The surface this antibody covers, on an HxlR family transcriptional regulator from Acidobacteriaceae, centers on the end of a helix and the loop that follows it. Neighboring helices add a hydrophobic patch and several charged side chains.

The target sequence is: MGVSKKEISPCPIDVTLSVIDGRWKGTILWRLLDGPMRTNELRKSIPEITERMLLRHLREMTGAGILERHQEQGLPLKVHYSITPYGLTLVPVLDALCTWGREHLKRDLAT

The starting binder, an antibody Fv, is: VH: EVQLVESGGGLVQPGGSLRLSCAASGFTFSSYRMSWVRQAPGKGPEWVANIDHLGILIHYVDSVKGRFTISRDNAKNSLYLQMNSLRAEDTAVYYCARNKKPGVDGMYWGQGTLVTVSS VL: DIQMTQSPSSLSASVGDRVTVTCRASEFIFDYLNWYQQKPGKAPKVLIYAADKLQSGVPSRFSGSGSGTDFTLTISSLQPEDFATYYCQQYLPFKSTFGQGTKLEIK

Predicted starting complex, target first:
Amino acid sequence: MGVSKKEISPCPIDVTLSVIDGRWKGTILWRLLDGPMRTNELRKSIPEITERMLLRHLREMTGAGILERHQEQGLPLKVHYSITPYGLTLVPVLDALCTWGREHLKRDLAT
Amino acid sequence: EVQLVESGGGLVQPGGSLRLSCAASGFTFSSYRMSWVRQAPGKGPEWVANIDHLGILIHYVDSVKGRFTISRDNAKNSLYLQMNSLRAEDTAVYYCARNKKPGVDGMYWGQGTLVTVSS
Amino acid sequence: DIQMTQSPSSLSASVGDRVTVTCRASEFIFDYLNWYQQKPGKAPKVLIYAADKLQSGVPSRFSGSGSGTDFTLTISSLQPEDFATYYCQQYLPFKSTFGQGTKLEIK
């Protein structure tokens, strides 16, 4: 009750950051651009990530609707993650950020 | 065994059109991003276009944008490249390619189909 | 677009030699780099993916190193079947580019 009037609505950039915030979320998304992947395939493709951190990010991104989790029936159980059509709408945004980051690194490397 | 078999290449005059097809087998086609890569005689490869596994995210090299259209039919395990307004510089072997999945394997290439654009 | 520059353009070497091919990206590409071997009349074959990961079935004499903008393919002891053209490829999502190639010839 008293939260709605005093609460400052997030700036649209803050909403975006809340969705992609996390050391590895961008990397996970980039890996999944090539298609659905199992959890162990994702972990192997990001050697620096711990399994605990990977699973946390996957849960958060799935909860945000960016990823979809698929569980196949049978033995052994196989879990795959894929980017949703909604998650694909983030791709141009991340591409722009990566382009800016690459240009920024050029300024450092020129020295 | 992964197989990518390209077809539809041939000799065409400048300004003409061709449609390339790629039949995929031996893997779950609908789970992979796919690409067309071309290689002109005596030159290195040049990526041409890619399409994501859902058919939503599509990109082209600038030199073909507006002239070429990549598409896929996941029910038929097929990738396509419609090439319009062909130019002499489009002469190349065109490869269908399955993009890698990181941490799994590298890019897989078909045998290629030759496109020659000449008067 | 990200340009990939290979060096040298060609090189002559003898069986048993250690050879090194380099590739430089015009922009930071992290580890999004493949190395390919191509023999005449054949499609390119991937040797190294993710800058330093050996593709299954590729002999261990091949190795890759580097990250960021500067990358190296090394053949530790050259064999007769290794005479070919070698390409690097950056594959950051969406647009990929290849180096111009390094032709490795027998001395």

Numbering runs sequentially along each chain rather than following an antibody scheme. Every structure and binding outcome here is a computer prediction, not a measurement. Each candidate is made from the best design so far and compared with it.

The first candidate changes S to W at heavy-chain position 31, in CDR-H1, where serine only grazes target D34, G35 and P36. Introduced into the binder, the edit improves predicted affinity and is carried forward. Tryptophan rests against target P36, R38 and H80, probably because its broad ring spans a surface that serine is too small to cover.

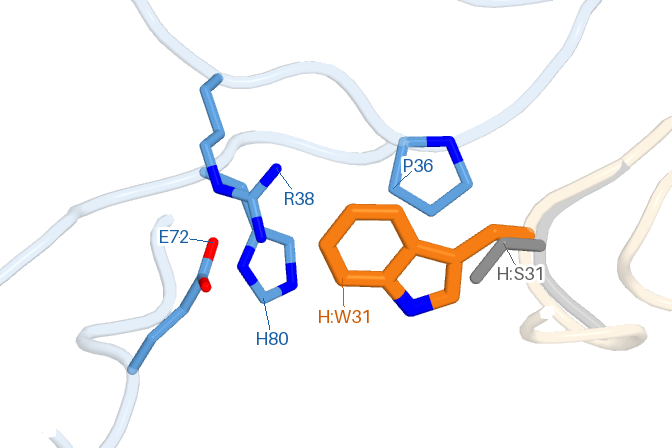
Heavy-chain S to W at position 31 is shown with the old side chain gray, the new one orange, and target P36, R38, E72 and H80 blue. Here and below, any dashes link polar atoms that lie close in one sampled model; some don't hold up in repeat predictions, and the text doesn't count them.

Two heavy-chain edits come next: W to D at position 31, which touches target P36, R38 and H80, and V to S at position 104, which touches target E41. Together they render the modelled binder far less sticky toward the target, and both are dropped. No reliable bound arrangement emerges, so the new contacts are unknown, though both edits remove nonpolar surface.

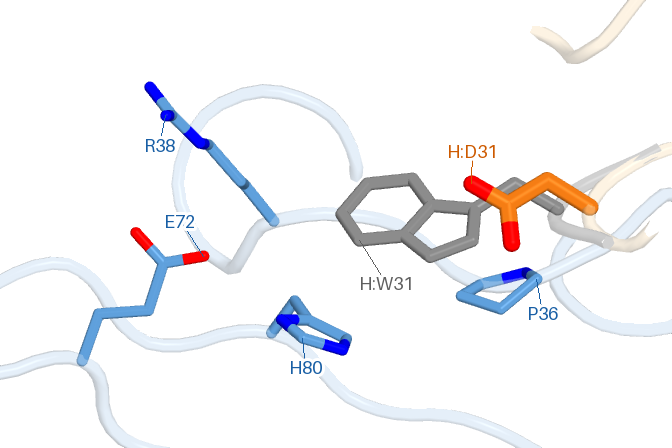
Heavy-chain W to D at position 31 appears with target P36, R38, E72 and H80.

W to D at heavy-chain position 31 is then tried alone, replacing the ring that lies on target P36, R38 and H80. Computed against the best design so far, the outcome is strongly negative for binding. Aspartate keeps only the target P36 contact and forms no salt bridge with R38. Covering this patch seems to matter more than offering it an opposite charge.

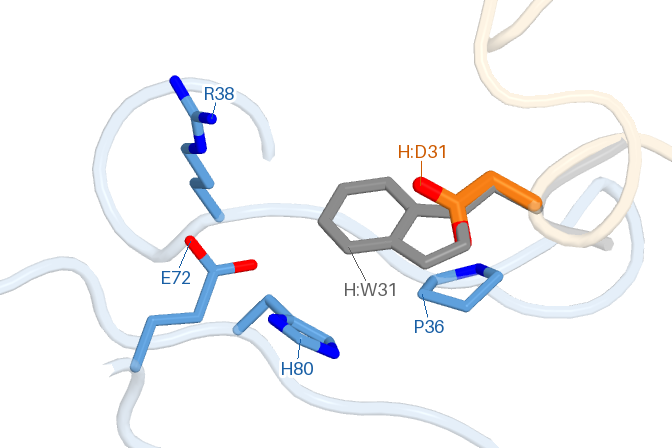
Target P36, R38, E72 and H80 surround heavy-chain W to D at position 31.

The next candidate edits the heavy chain with H to Y at position 53, K to Y at 101, P to K at 102 and G to N at 103. The histidine and lysine both meet target G35 and P36, the proline meets target R31 and D34, and the glycine has no lasting contact. With these edits, predicted affinity is severely compromised. The complex cannot be modelled with confidence, and no single edit can be blamed.

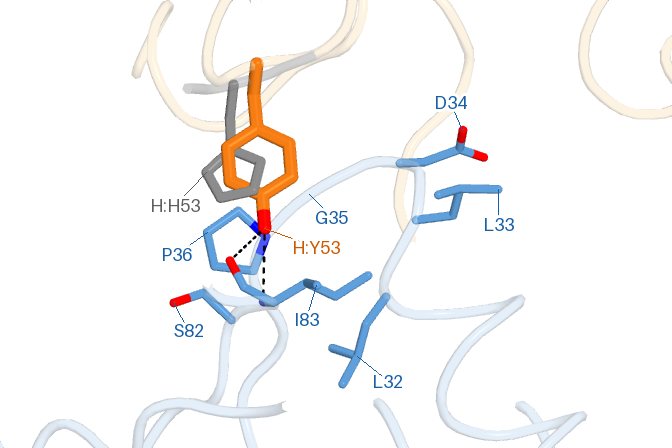
Heavy-chain H to Y at position 53 appears with target L32 through P36, S82 and I83.

Another heavy-chain pair is L to M at position 54, where leucine touches target P85, and P to A at position 102, where proline touches target R31 and D34. The pair renders the binder stickier in the prediction and is carried forward. Methionine reaches target I83, P85 and L88, alanine retains target R31, and light-chain L92 gains contact with target R102. Flexible methionine may fit the hydrophobic patch better, or removing proline may relax CDR-H3; their contributions are not separated.

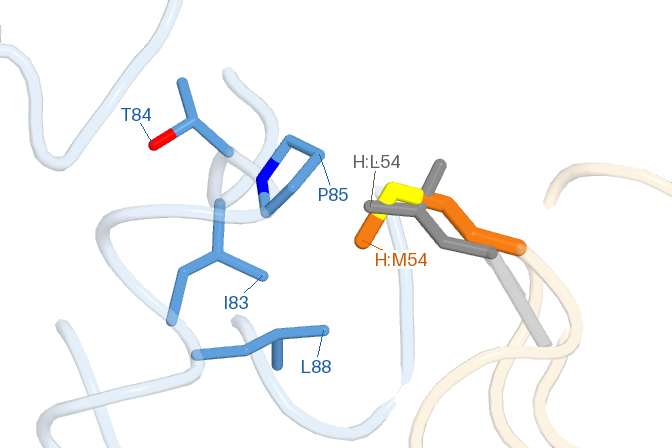
Heavy-chain L to M at position 54 appears with target I83, T84, P85 and L88.

Next, heavy-chain W to K at position 31, K to N at 101 and V to N at 104 accompany light-chain P to Y at position 93. On the target, the tryptophan covers P36, R38 and H80, the lysine meets D34, M37 and the P36 backbone, the valine touches E41, and the proline touches W30. Against the best design so far, the computed outcome is strongly negative. No dependable binding geometry results, perhaps because so many contacts are disturbed at once.

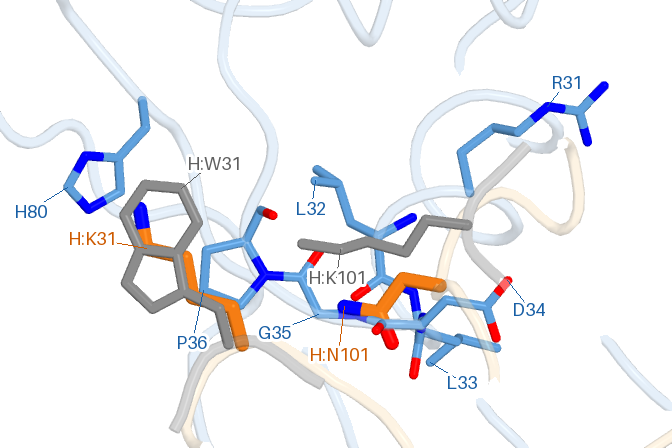
Heavy-chain W to K at position 31 and K to N at 101 are laid onto the earlier design's pose, with target R31 through P36 and H80.

W to N at heavy-chain position 31 is then paired with Y to M at light-chain position 32. The tryptophan sits on target P36, R38 and H80, while the tyrosine brushes target W30 and R31. Introduced together, the edits compromise predicted affinity. Asparagine holds only target P36, methionine finds no stable partner, and contacts with target I83 and R102 disappear elsewhere. Losing the tryptophan ring is again a plausible contributor.

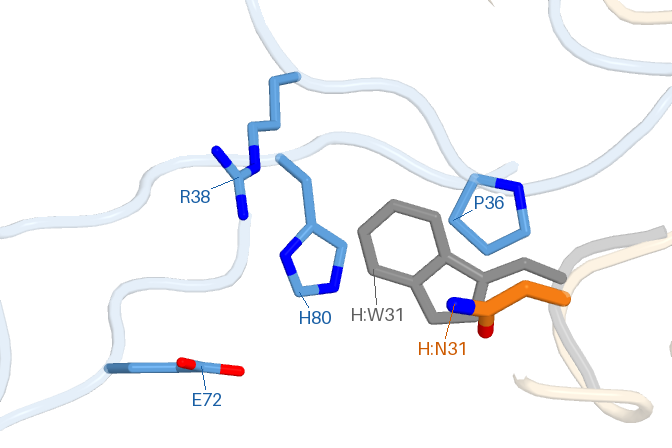
Heavy-chain W to N at position 31 appears with target P36, R38, E72 and H80.

The following candidate combines heavy-chain K to V at position 100 with light-chain E to Y at position 27, Y to D at 91 and L to Q at 92. The lysine forms a salt bridge with target D34, and the glutamate forms one with target R102 while lying near the like-charged E103. Light-chain Y91 has no steady contact, and light-chain L92 touches target R102. These edits render the modelled binder stickier, and all four are carried forward.

Light-chain Y27 now lies against target R102 and hydrogen bonds to it, which may preserve a useful contact while relieving repulsion from target E103. The other new side chains touch the target lightly or not at all. Elsewhere, light-chain D31 gains a salt bridge with target R31 and light-chain P93 meets target L33, while contacts with target V91, L105 and the D34 backbone are lost. The gain belongs to the whole set.

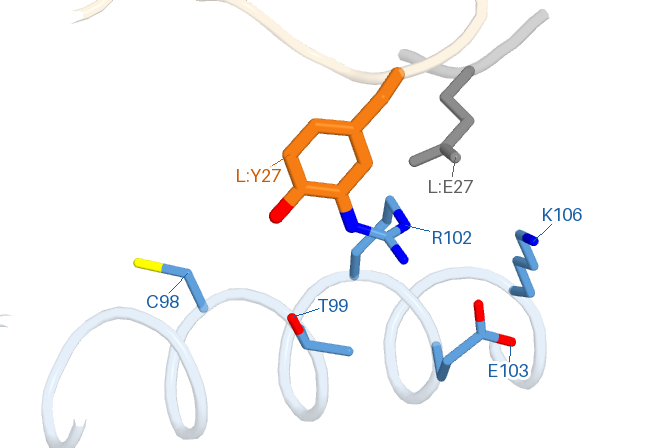
Light-chain E to Y at position 27 appears with target C98, T99, R102, E103 and K106.

In the heavy chain, R to I at position 33 next joins A to D at position 102. The arginine hydrogen bonds to the target L33 backbone and forms a salt bridge with D34; the alanine touches target R31. Computed against the best design so far, the outcome is strongly negative for binding. Isoleucine merely rests on target D34, while aspartate forms a salt bridge with target R31 and touches S45. The new charge pair apparently cannot replace the arginine's polar bonds, although aspartate may carry its own cost.

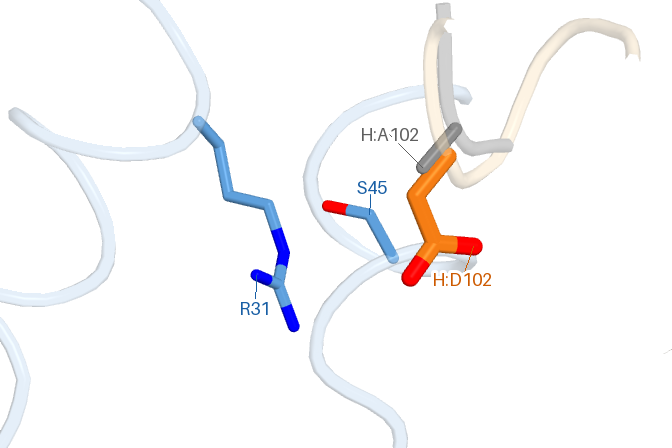
Heavy-chain A to D at position 102 appears with target R31 and S45.

Another candidate carries heavy-chain R to N at position 33, L to K at 57 and G to I at 103, plus light-chain P to Y at position 93. On the target, the arginine bonds to L33 and D34, the leucine grazes L33, the glycine skims E41, K44 and S45, and the proline rests on L33. With this set introduced, predicted affinity is severely compromised. Asparagine keeps the backbone hydrogen bond, lysine reaches target L88, isoleucine meets target K44 and S45, and tyrosine covers target W30, L33 and V91. Added contact is no guarantee of improvement, and the missing salt bridge to target D34 is again a suspect.

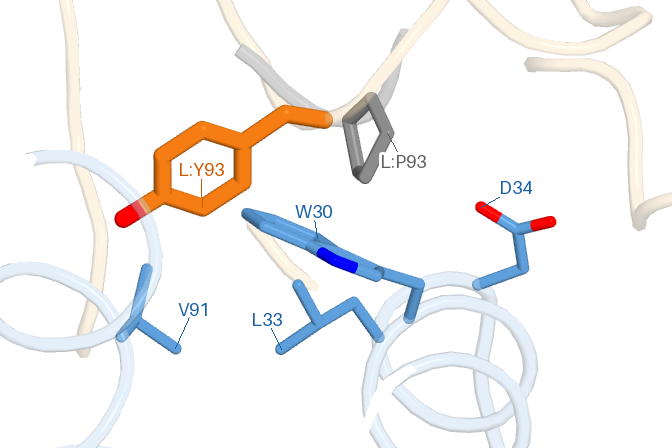
Light-chain P to Y at position 93 appears with target W30, L33, D34 and V91.

Heavy-chain W to E at position 31 and G to Y at position 103 follow. The tryptophan covers target P36, R38 and H80, and the glycine just reaches target E41, K44 and S45. The pair is predicted to render the binder far less sticky. Glutamate retains only target P36, while tyrosine lies against target K44 and S45. This fits a need for the tryptophan ring, though replacing glycine could also strain the loop.

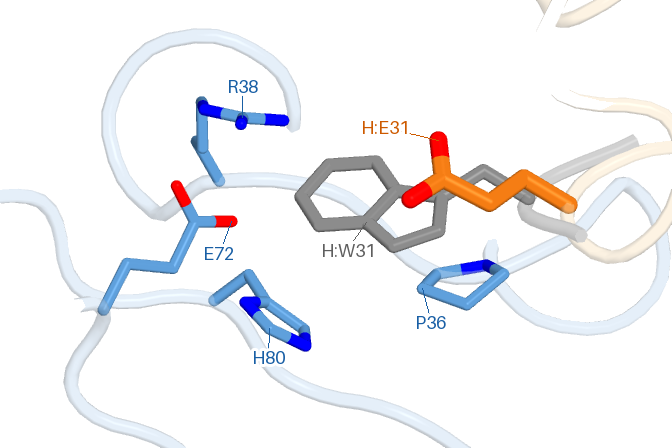
Heavy-chain W to E at position 31 appears with target P36, R38, E72 and H80.

K to R at heavy-chain position 101 replaces a lysine that lies along target D34, G35 and M37 and hydrogen bonds to the P36 backbone. Against the best design so far, the computed outcome is negative for binding. Arginine keeps most of these contacts and adds a salt bridge with target E41, but loses G35. Its bulkier tip may fit the target loop less well.

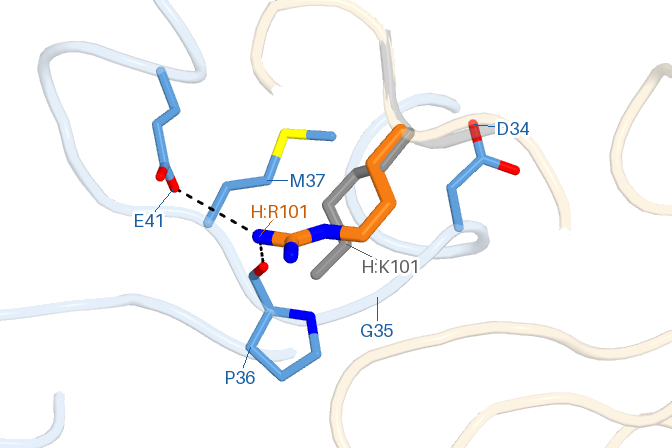
Heavy-chain K to R at position 101 appears with target D34, G35, P36, M37 and E41.

V to I at heavy-chain position 104 lengthens a side chain that touches target E41. Introduced into the binder, it lowers predicted affinity. Isoleucine still touches target E41, while light-chain F94 loses contact with target L33. The extra bulk may shift the binder, but the local contacts do not explain the decline.

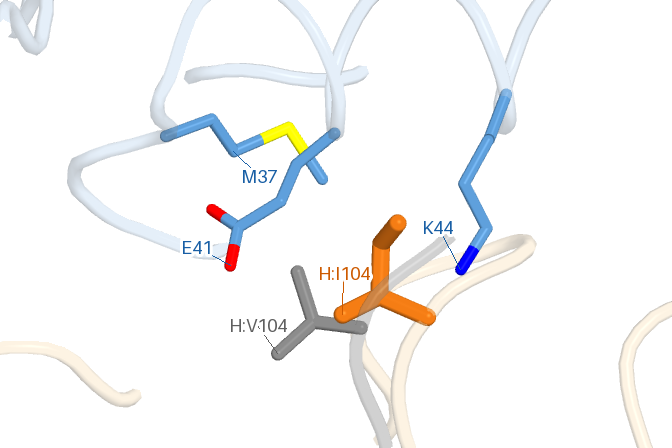
Heavy-chain V to I at position 104 appears with target M37, E41 and K44.

A to V at heavy-chain position 102 enlarges a residue resting on target R31. The edit renders the modelled binder about as sticky as before, so alanine stays. Valine keeps target R31 and adds S45, suggesting that there is room here but little reward for filling it.

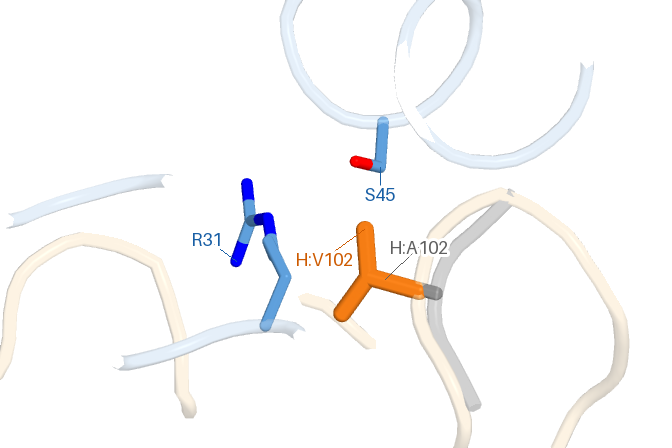
Heavy-chain A to V at position 102 appears with target R31 and S45.

I to L at heavy-chain position 56 comes with F to L at light-chain position 30. The isoleucine touches target P85 and L88, and the phenylalanine touches target T27. Computed against the best design so far, the outcome is roughly flat, and neither edit is kept. Heavy-chain L56 preserves both contacts, light-chain L30 only brushes target T27 and R31, and heavy-chain L57 picks up target L33. Both sites seem to tolerate these hydrophobic replacements, at least together.

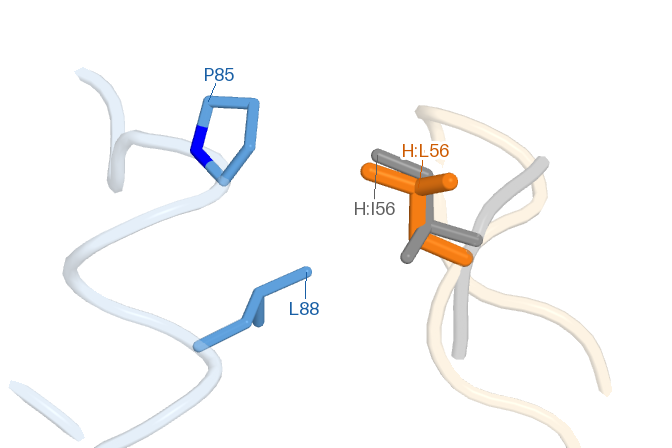
Heavy-chain I to L at position 56 appears with target P85 and L88.

V to W at heavy-chain position 104 is combined with Y to R at light-chain position 27. The valine touches target E41, and the tyrosine rests on and hydrogen bonds to target R102. Introduced together, the edits compromise predicted affinity. Tryptophan hydrogen bonds to target E41 and lies against E41 and K44, but arginine makes no lasting contact. Repulsion from target R102 is a plausible cause, though the tryptophan's bulk may also contribute.

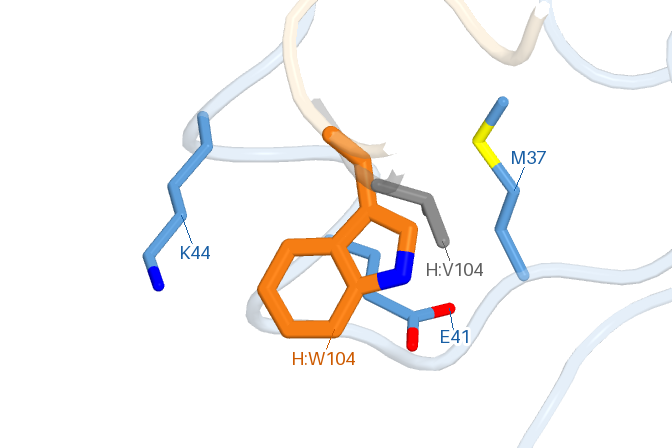
Heavy-chain V to W at position 104 appears with target M37, E41 and K44.

The best design overall is the eighth candidate, which is predicted to bind far better than the start and has a confidently modelled interface. Its new residues are heavy-chain W31, M54, V100 and A102, and light-chain Y27, D91 and Q92.

Its sequence is: VH: EVQLVESGGGLVQPGGSLRLSCAASGFTFSWYRMSWVRQAPGKGPEWVANIDHMGILIHYVDSVKGRFTISRDNAKNSLYLQMNSLRAEDTAVYYCARNVKAGVDGMYWGQGTLVTVSS VL: DIQMTQSPSSLSASVGDRVTVTCRASYFIFDYLNWYQQKPGKAPKVLIYAADKLQSGVPSRFSGSGSGTDFTLTISSLQPEDFATYYCQQDQPFKSTFGQGTKLEIK

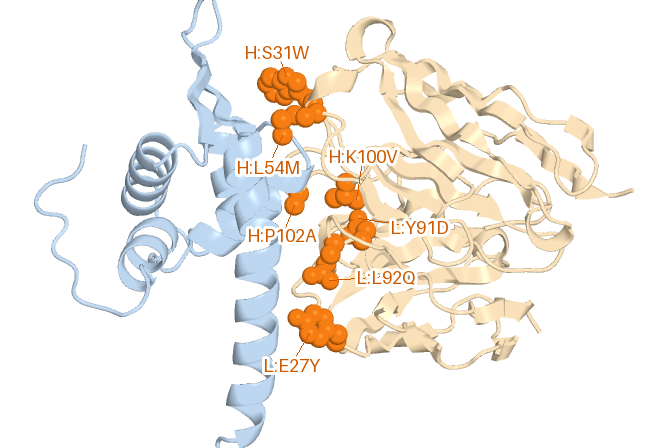
The whole final complex is shown with the target pale blue, the binder pale orange, and side chains that differ from the start as orange spheres.

Against this target, the predictions favor a broad aromatic ring at heavy-chain position 31, covering target P36, R38 and H80. They favor lysine over arginine at heavy-chain 101, along the target loop. Combined edits also point to keeping arginine at heavy-chain 33 for target D34. Hydrophobic side chains at heavy-chain 54 and 56 suit target P85 and L88, while small nonpolar ones suit heavy-chain 102 and 104, with valine preferred at the latter.

In the favored design, light-chain Y27 engages target R102, light-chain D31 and Y32 hold target R31, and light-chain P93 and F94 together cover target W30, L33 and V91. The predictions discourage charged or small polar replacements for heavy-chain W31 and extra bulk at heavy-chain 104. More tentatively, they discourage positive charge facing target R102 and giving up the salt bridge of heavy-chain R33 for new contacts elsewhere.